A binder for this site on the DUF1330 domain-containing protein from Actinomycetota faces a mixed chemical problem. Helix, strand and loop meet here, and nonpolar side chains lie among charged groups, glutamines and exposed backbone. The binder has to cover the greasy parts without leaving polar groups buried and unpaired.

The target sequence is: MATLVVLSTPRVGEEEALQTYVQQVMPLLVGAGGTVVKRVGITDVVAGSPGPGFVFVMDFEKVTTIQDVFRSPAYAALIPVRDRGFERMEILITEDLPSTGG

The starting binder, a nanobody, is: QVQLAETGGGLVQPGGARTLSCAASESLSNLFFLGWYRQAPGKPRELVAEINRPDSTKYGDSLKGRFTISRDNAANTVNLQMNNLAPEDTALYYCNAKLLEGWELEDYWGQGTQVTVSS

In silico complex, binder last:
Amino acid sequence: MATLVVLSTPRVGEEEALQTYVQQVMPLLVGAGGTVVKRVGITDVVAGSPGPGFVFVMDFEKVTTIQDVFRSPAYAALIPVRDRGFERMEILITEDLPSTGG
Amino acid sequence: QVQLAETGGGLVQPGGARTLSCAASESLSNLFFLGWYRQAPGKPRELVAEINRPDSTKYGDSLKGRFTISRDNAANTVNLQMNNLAPEDTALYYCNAKLLEGWELEDYWGQGTQVTVSS
């Protein structure tokens, strides 16, 4: 199991670019077998630098599935509109840590 | 559905100040953009101010630095401080919120609050 974690801050005044990116990236992620786990807005930052506005979490079968989406020409075509629509974007590919006693 | 309720409108003399407040039915943390728009009779609706997370702002060109948007997460309100009001600021002021539903950024609007600047 692999998990995609995205931390983002929408750029004020760039609603059209934001909508374009979301409408085009989500079919790529869902089409690759991703399942949305969580979408949350950050209310408070307890410690650290000012955080992103939102956290988005998707599960996938394996790490390489996620890597292939973000390496694809279809995703590459979205990078300009992503960077226009969001002032901050952190995209993290993760996997489960080993269980103890398991 | 997000419900928005504006308060603070009314009659004000030129040069005066007024604070508009907008209460949201959902936590402000769920909303991608929060803002104020206005519409004078016979004119298109125009942006007054917009705020994102973490509080970057954008203002309409015609406001000449007289307006300030802010939000209060504890009170679940977005506020517009308006200073040095002039007759051209007379308009119906609308609160707006944008929330991502499915893959679309959906707009929600309040019913508006009238600000009238009389000479």

Residues are numbered sequentially along each chain, not by an antibody scheme. All structures here are computer models, and the effects on binding are predicted from them, not measured. Each trial is compared with the reference, the best design so far, which at first is the starting nanobody.

In trial 1, binder S29 in CDR1 rests against target T43, and binder K98 in CDR3 against target E15. Should S29G with K98N be considered a gain-of-binding variant?

Prediction: No, it loses binding. G29 only grazes target G41 and F54, and N98 hardly reaches E15. Lost packing or the loss of a positive charge near E15 could be responsible, but the two mutations cannot be separated.

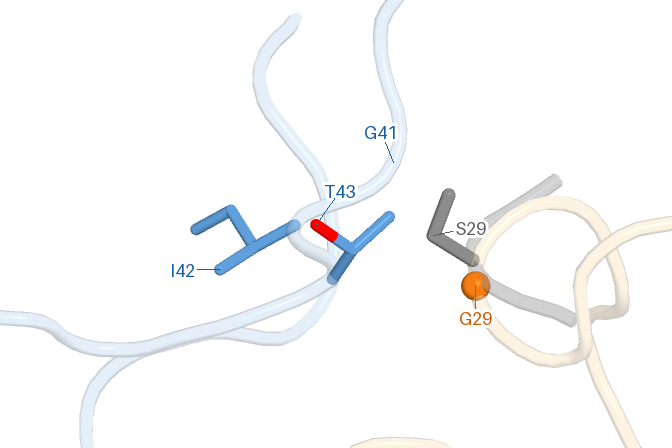
S29G near target G41, I42 and T43, with the old side chain gray, the new one orange and target residues blue. Each close-up shows one of several predicted models, with close polar atoms joined by dashes; the text follows the consensus of the predictions, so the two can differ.

In trial 2, binder L100 in CDR3 packs against target V22, and its backbone hydrogen-bonds to target R39. Does L100K make the nanobody a weaker binder?

Prediction: Yes, much weaker. The model finds no reliable bound arrangement. A positive charge is probably unwelcome between a nonpolar valine and an arginine.

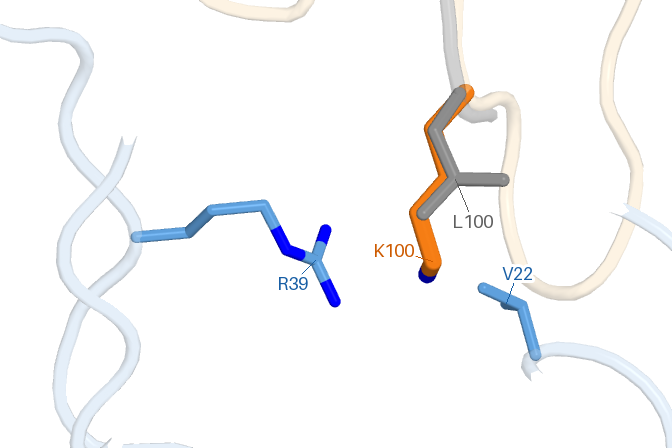
L100K with target V22 and R39.

In trial 3, binder K58 in CDR2 lies against target V12. Can you tell whether K58R damages the interface?

Prediction: No, binding likely holds. R58 covers V12 and also reaches target G13, to no evident benefit. Either long side chain seems adequate, and the reference keeps K58.

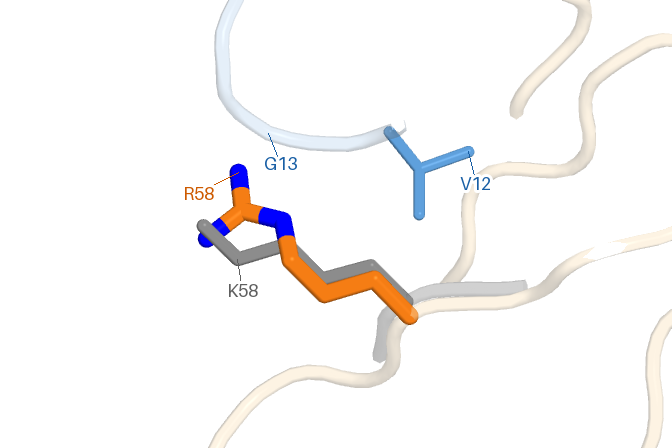
K58R with target V12 and G13.

In trial 4, binder R53 in CDR2 packs against target G41, I42, G53 and F54, and hydrogen-bonds to the backbone of I42 and G53. If the reference acquires R53A, which way would binding move?

Prediction: Upward, most likely. A53 merely brushes target P52 and G53, so the contacts do not explain the gain. Perhaps immobilizing the arginine and stripping away its water costs more than its hydrogen bonds repay. R53A joins the reference.

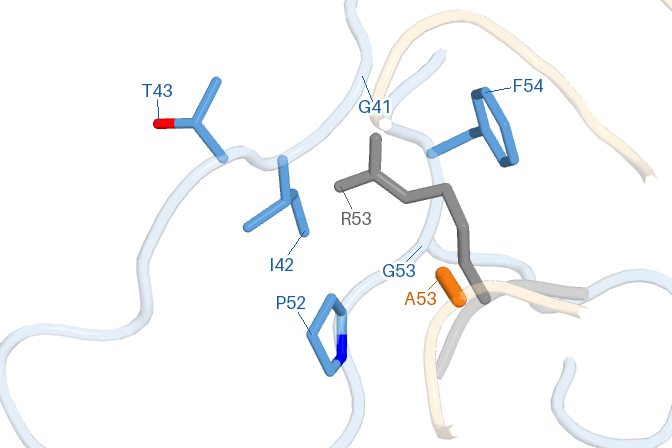
R53A with target G41, I42, T43, P52, G53 and F54.

In trial 5, binder W103 in CDR3 covers target V22, M26, V36, R39 and F56, while binder E104 hydrogen-bonds to target Q19 and Q23. What is the expected affinity change for W103L with E104T?

Prediction: An increase. L103 packs against V22, Q23 and M26 and makes a backbone hydrogen bond to Q23, while T104 only skims the glutamines. Smaller side chains may let the loop sit better on the helix, though neither mutation can be credited alone. Both are carried forward.

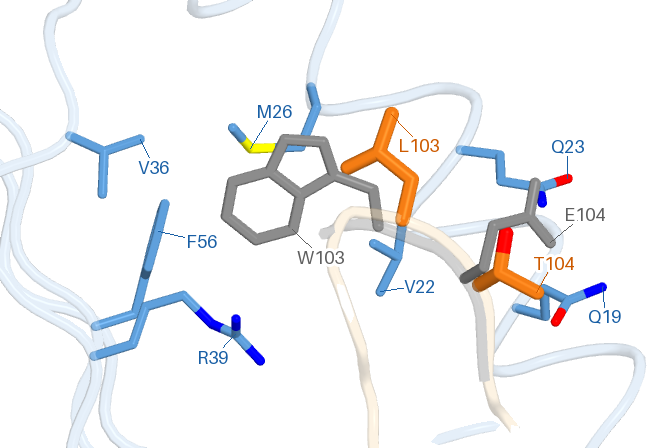
W103L and E104T with target Q19, V22, Q23, M26, V36, R39 and F56.

In trial 6, binder K98 lies against target E15, and binder G102 in CDR3 grazes target R39. Should K98R with G102Y be considered a gain-of-binding variant?

Prediction: No, it loses a great deal of binding. Yet R98 forms a salt bridge with E15, the Y102 backbone hydrogen-bonds to R39, and binder E50 gains packing on target V12. These contacts do not explain the loss. Added bulk might strain CDR3, but either mutation could be responsible.

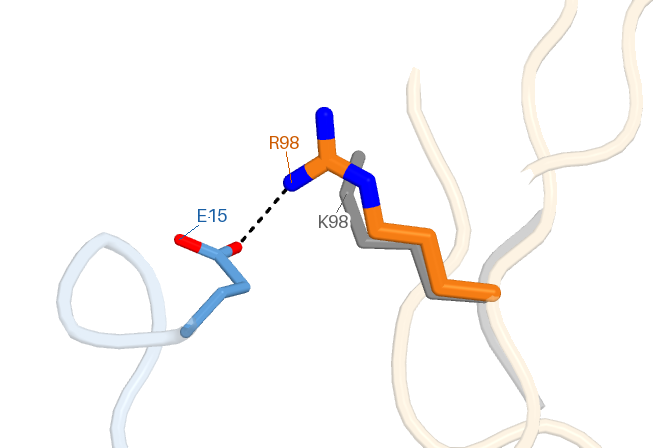
K98R with target E15.

In trial 7, binder L100 again starts against target V22, its backbone bonded to target R39. Does L100Y make the nanobody a weaker binder?

Prediction: Yes, far weaker. Y100 packs against target L18 and V22 and hydrogen-bonds to Q19, but the bond to R39 disappears, and binder L103 loses its packing on V22 and Q23. The ring seems to crowd its neighbor away from the helix.

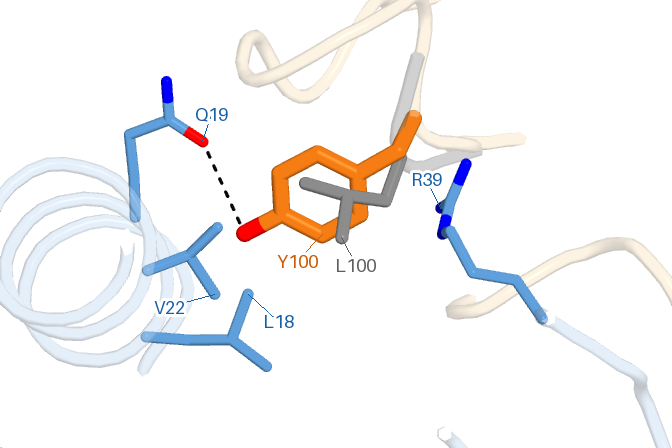
L100Y with target L18, Q19, V22 and R39.

In trial 8, binder F32 in CDR1 packs against target P10, L18 and F54, and binder T104 lightly touches target Q19 and Q23. Would F32P with T104Q damage the interface?

Prediction: Yes, binding likely suffers badly. P32 keeps P10 and F54 but not L18, and Q104 hydrogen-bonds to Q23. Binder E50 gains packing on target V12, while binder N52 loses its hydrogen bond to target E87. Proline may distort CDR1, although its effect is not isolated.

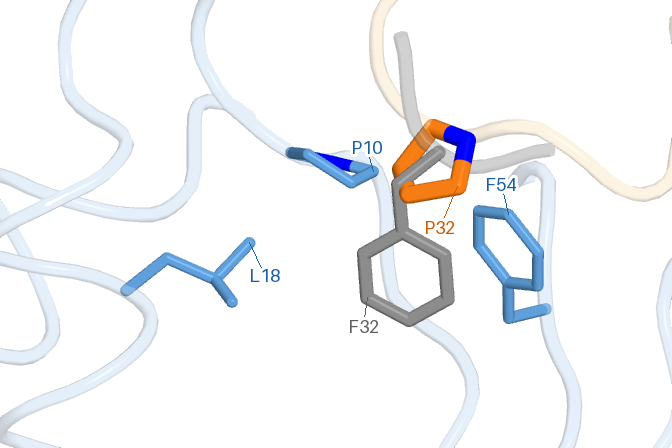
F32P with target P10, L18 and F54.

In trial 9, binder F32 has the same partners, target P10, L18 and F54. If the reference acquires F32T, which way would binding move?

Prediction: Probably nowhere. T32 packs only against P10, so the ring's wider reach appears dispensable. Losing contact with L18 is therefore an unlikely explanation for trial 8. The reference keeps F32.

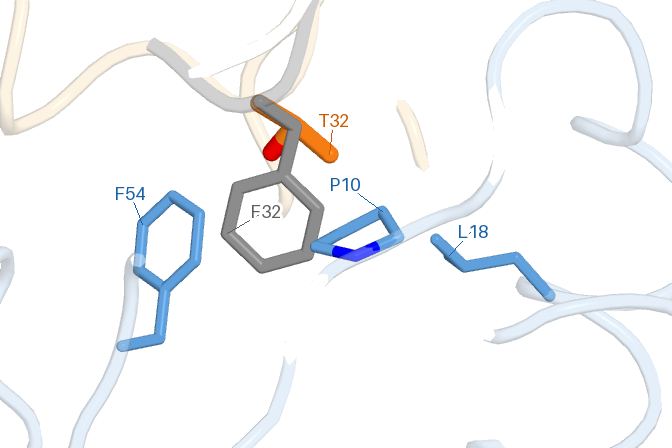
F32T with target P10, L18 and F54.

In trial 10, binder L105 in CDR3 packs against target E15 and L18, and its backbone hydrogen-bonds to target Q19. What is the expected affinity change for L105R?

Prediction: A large decrease. No dependable pose emerges. Although E15 offers an opposite charge, the position probably needs a compact nonpolar side chain against the helix.

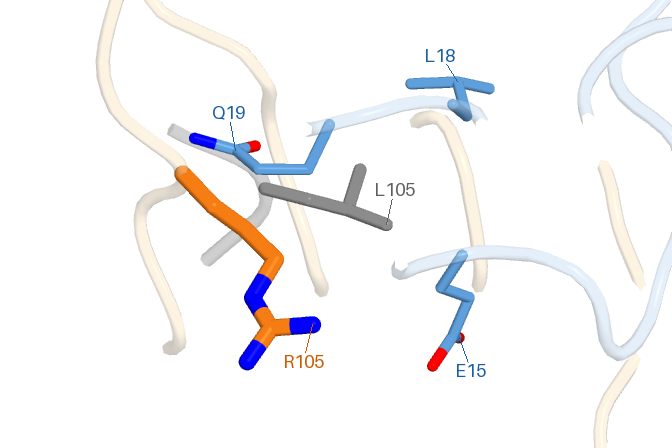
L105R with target E15, L18 and Q19.

In trial 11, binder T57 in CDR2 makes only glancing contact with target V12. Should T57Y be considered a gain-of-binding variant?

Prediction: No, it loses binding. Y57 engages V12 no better, and the hydrogen bond from binder N52 to target E87 is lost. The ring may disturb CDR2 while adding no useful contact.

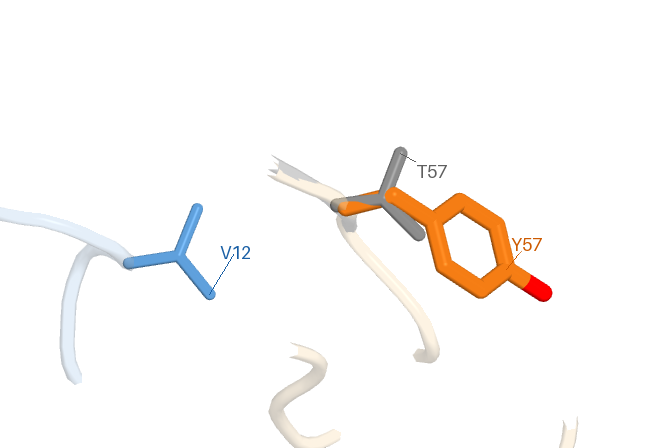
T57Y with target V12.

In trial 12, binder E50 in CDR2 hydrogen-bonds to the backbone of target G13 and sits near the like-charged target E15. Does E50D make the nanobody a weaker binder?

Prediction: Yes, weaker. D50 remains near E15 but loses the bond to G13, and binder N52 no longer bonds to target E87. The shorter acid apparently keeps the repulsion without the compensation.

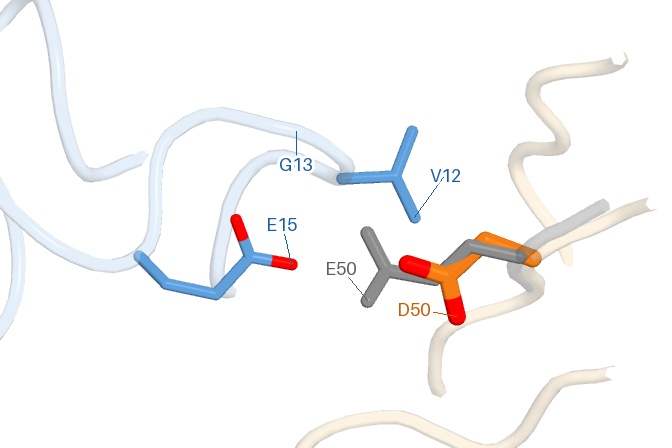
E50D with target V12, G13 and E15.

In trial 13, binder F32 is still seated on target P10, L18 and F54. Can you tell whether F32I damages the interface?

Prediction: No, binding likely holds. I32 retains P10 and F54. Binder S29 leaves target T43, and hydrogen bonds from binder N52 to target E87 and binder L100 to target R39 disappear. Neither bond seems essential, which cautions against blaming earlier losses on them alone.

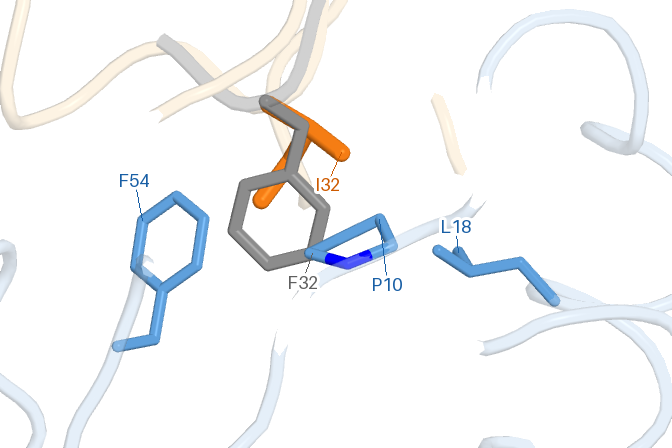
F32I with target P10, L18 and F54.

In trial 14, binder G102 just brushes target R39. If the reference acquires G102N, which way would binding move?

Prediction: Most likely it stays flat. N102 has no lasting target contact, while binder T104 gains packing on target Q19 and a hydrogen bond to Q23. Glycine is apparently not required here, though this does not settle tyrosine's role in trial 6.

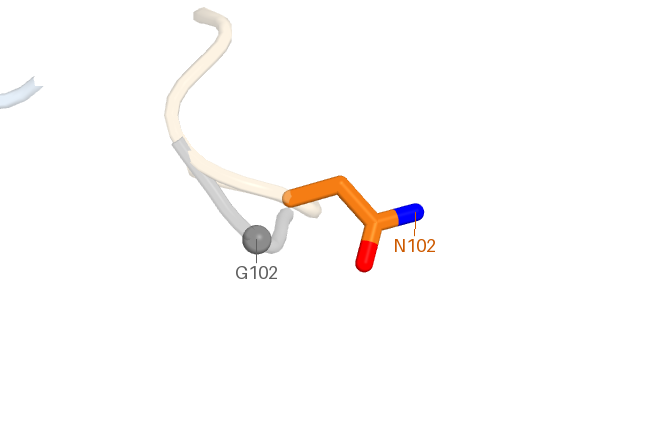
G102N, with no target residue close enough to be drawn.

In trial 15, binder N30 in CDR1 grazes target F54. What is the expected affinity change for N30F?

Prediction: None to speak of. F30 also only grazes F54. A nonpolar ring presumably gains little when it is not positioned to pack.

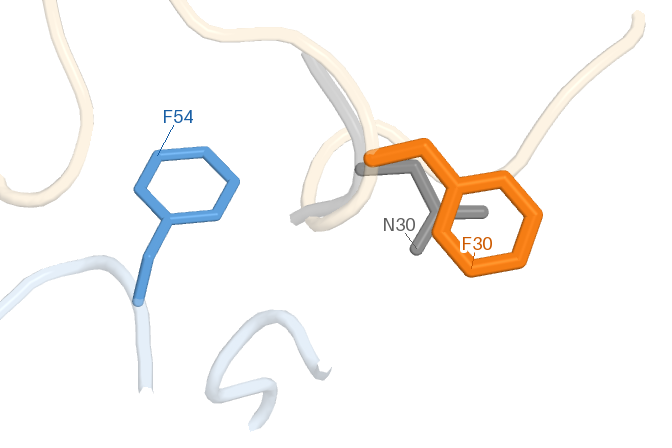
N30F with target F54.

In trial 16, binder L100 still contacts target V22 and, through its backbone, target R39. Should L100M be considered a gain-of-binding variant?

Prediction: No, binding is neutral. M100 keeps both interactions, though binder L103 loses its packing on V22. Alongside the lysine and tyrosine results, this suggests a need for an uncharged side chain of about leucine's size. The reference keeps L100.

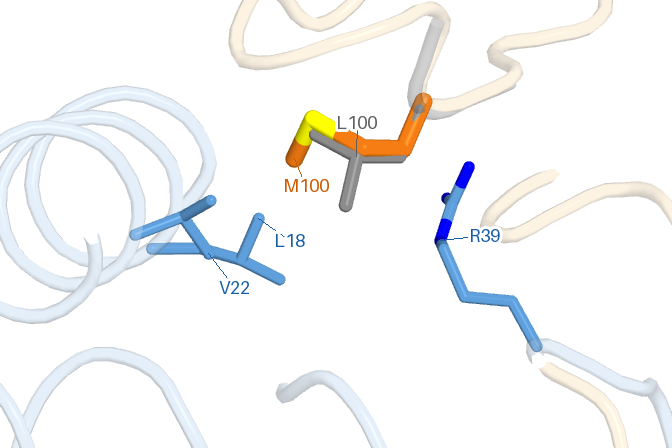
L100M with target L18, V22 and R39.

In trial 17, binder F32 lies on the patch formed by target P10, L18 and F54. Does F32L make the nanobody a weaker binder?

Prediction: No, binding is essentially unchanged. L32 covers the same patch and binder S29 gains packing on target G41, while the bonds from binder N52 to target E87 and binder L100 to target R39 lapse. As with threonine and isoleucine, aromaticity seems unnecessary. F32 stays.

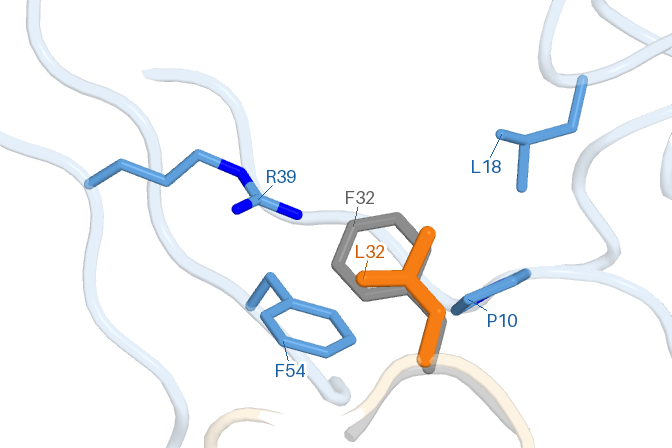
F32L with target P10, L18, R39 and F54.

In trial 18, binder P54 in CDR2 packs against target T9. Would P54V damage the interface?

Prediction: No, it likely benefits binding. V54 also packs against T9, so the contacts offer no explanation. Valine may fit more snugly or free the backbone from proline's constraint. P54V joins the reference.

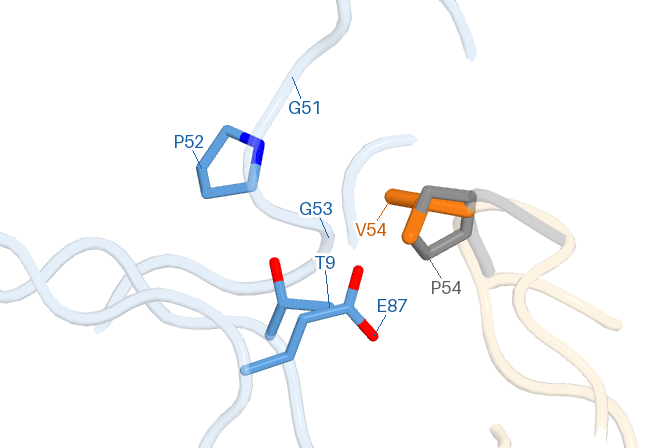
P54V with target T9, G51, P52, G53 and E87.

The best design overall carries R53A, P54V, W103L and E104T. It has a confidently modelled interface and is predicted to bind far better than the starting nanobody.

Its sequence is: QVQLAETGGGLVQPGGARTLSCAASESLSNLFFLGWYRQAPGKPRELVAEINAVDSTKYGDSLKGRFTISRDNAANTVNLQMNNLAPEDTALYYCNAKLLEGLTLEDYWGQGTQVTVSS

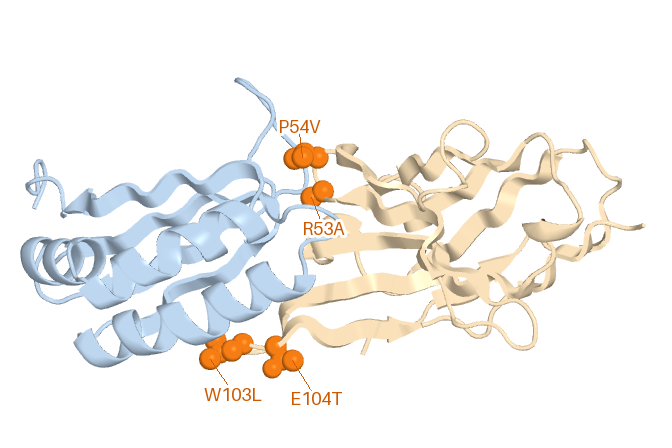
The final complex, with the target pale blue, the binder pale orange and side chains that differ from the start as orange spheres.

For this target, the predictions favor medium-sized nonpolar side chains in CDR3 along the helix from target E15 to M26: leucine or methionine at binder 100, leucine at 105, and leucine at 103 paired with threonine at 104. In CDR1, binder F33 spans target P10 to V12, E15 and L18 but is untested, while position 32 accepts phenylalanine, leucine, isoleucine or threonine.

In CDR2, they favor alanine over arginine at binder 53, valine over proline at 54, and a glutamate at 50 long enough to reach the backbone of target G13. Lysine or arginine serves at 58. Binder N52 and S56, never mutated, supply hydrogen bonds to target E87.

The predictions argue against positive charge at binder 100 or 105, tyrosine at 57 or 100, and aspartate at 50. They also disfavor the pairs S29G with K98N, K98R with G102Y, and F32P with T104Q, without showing which member is to blame. On this surface, fit appears to matter more than added contacts.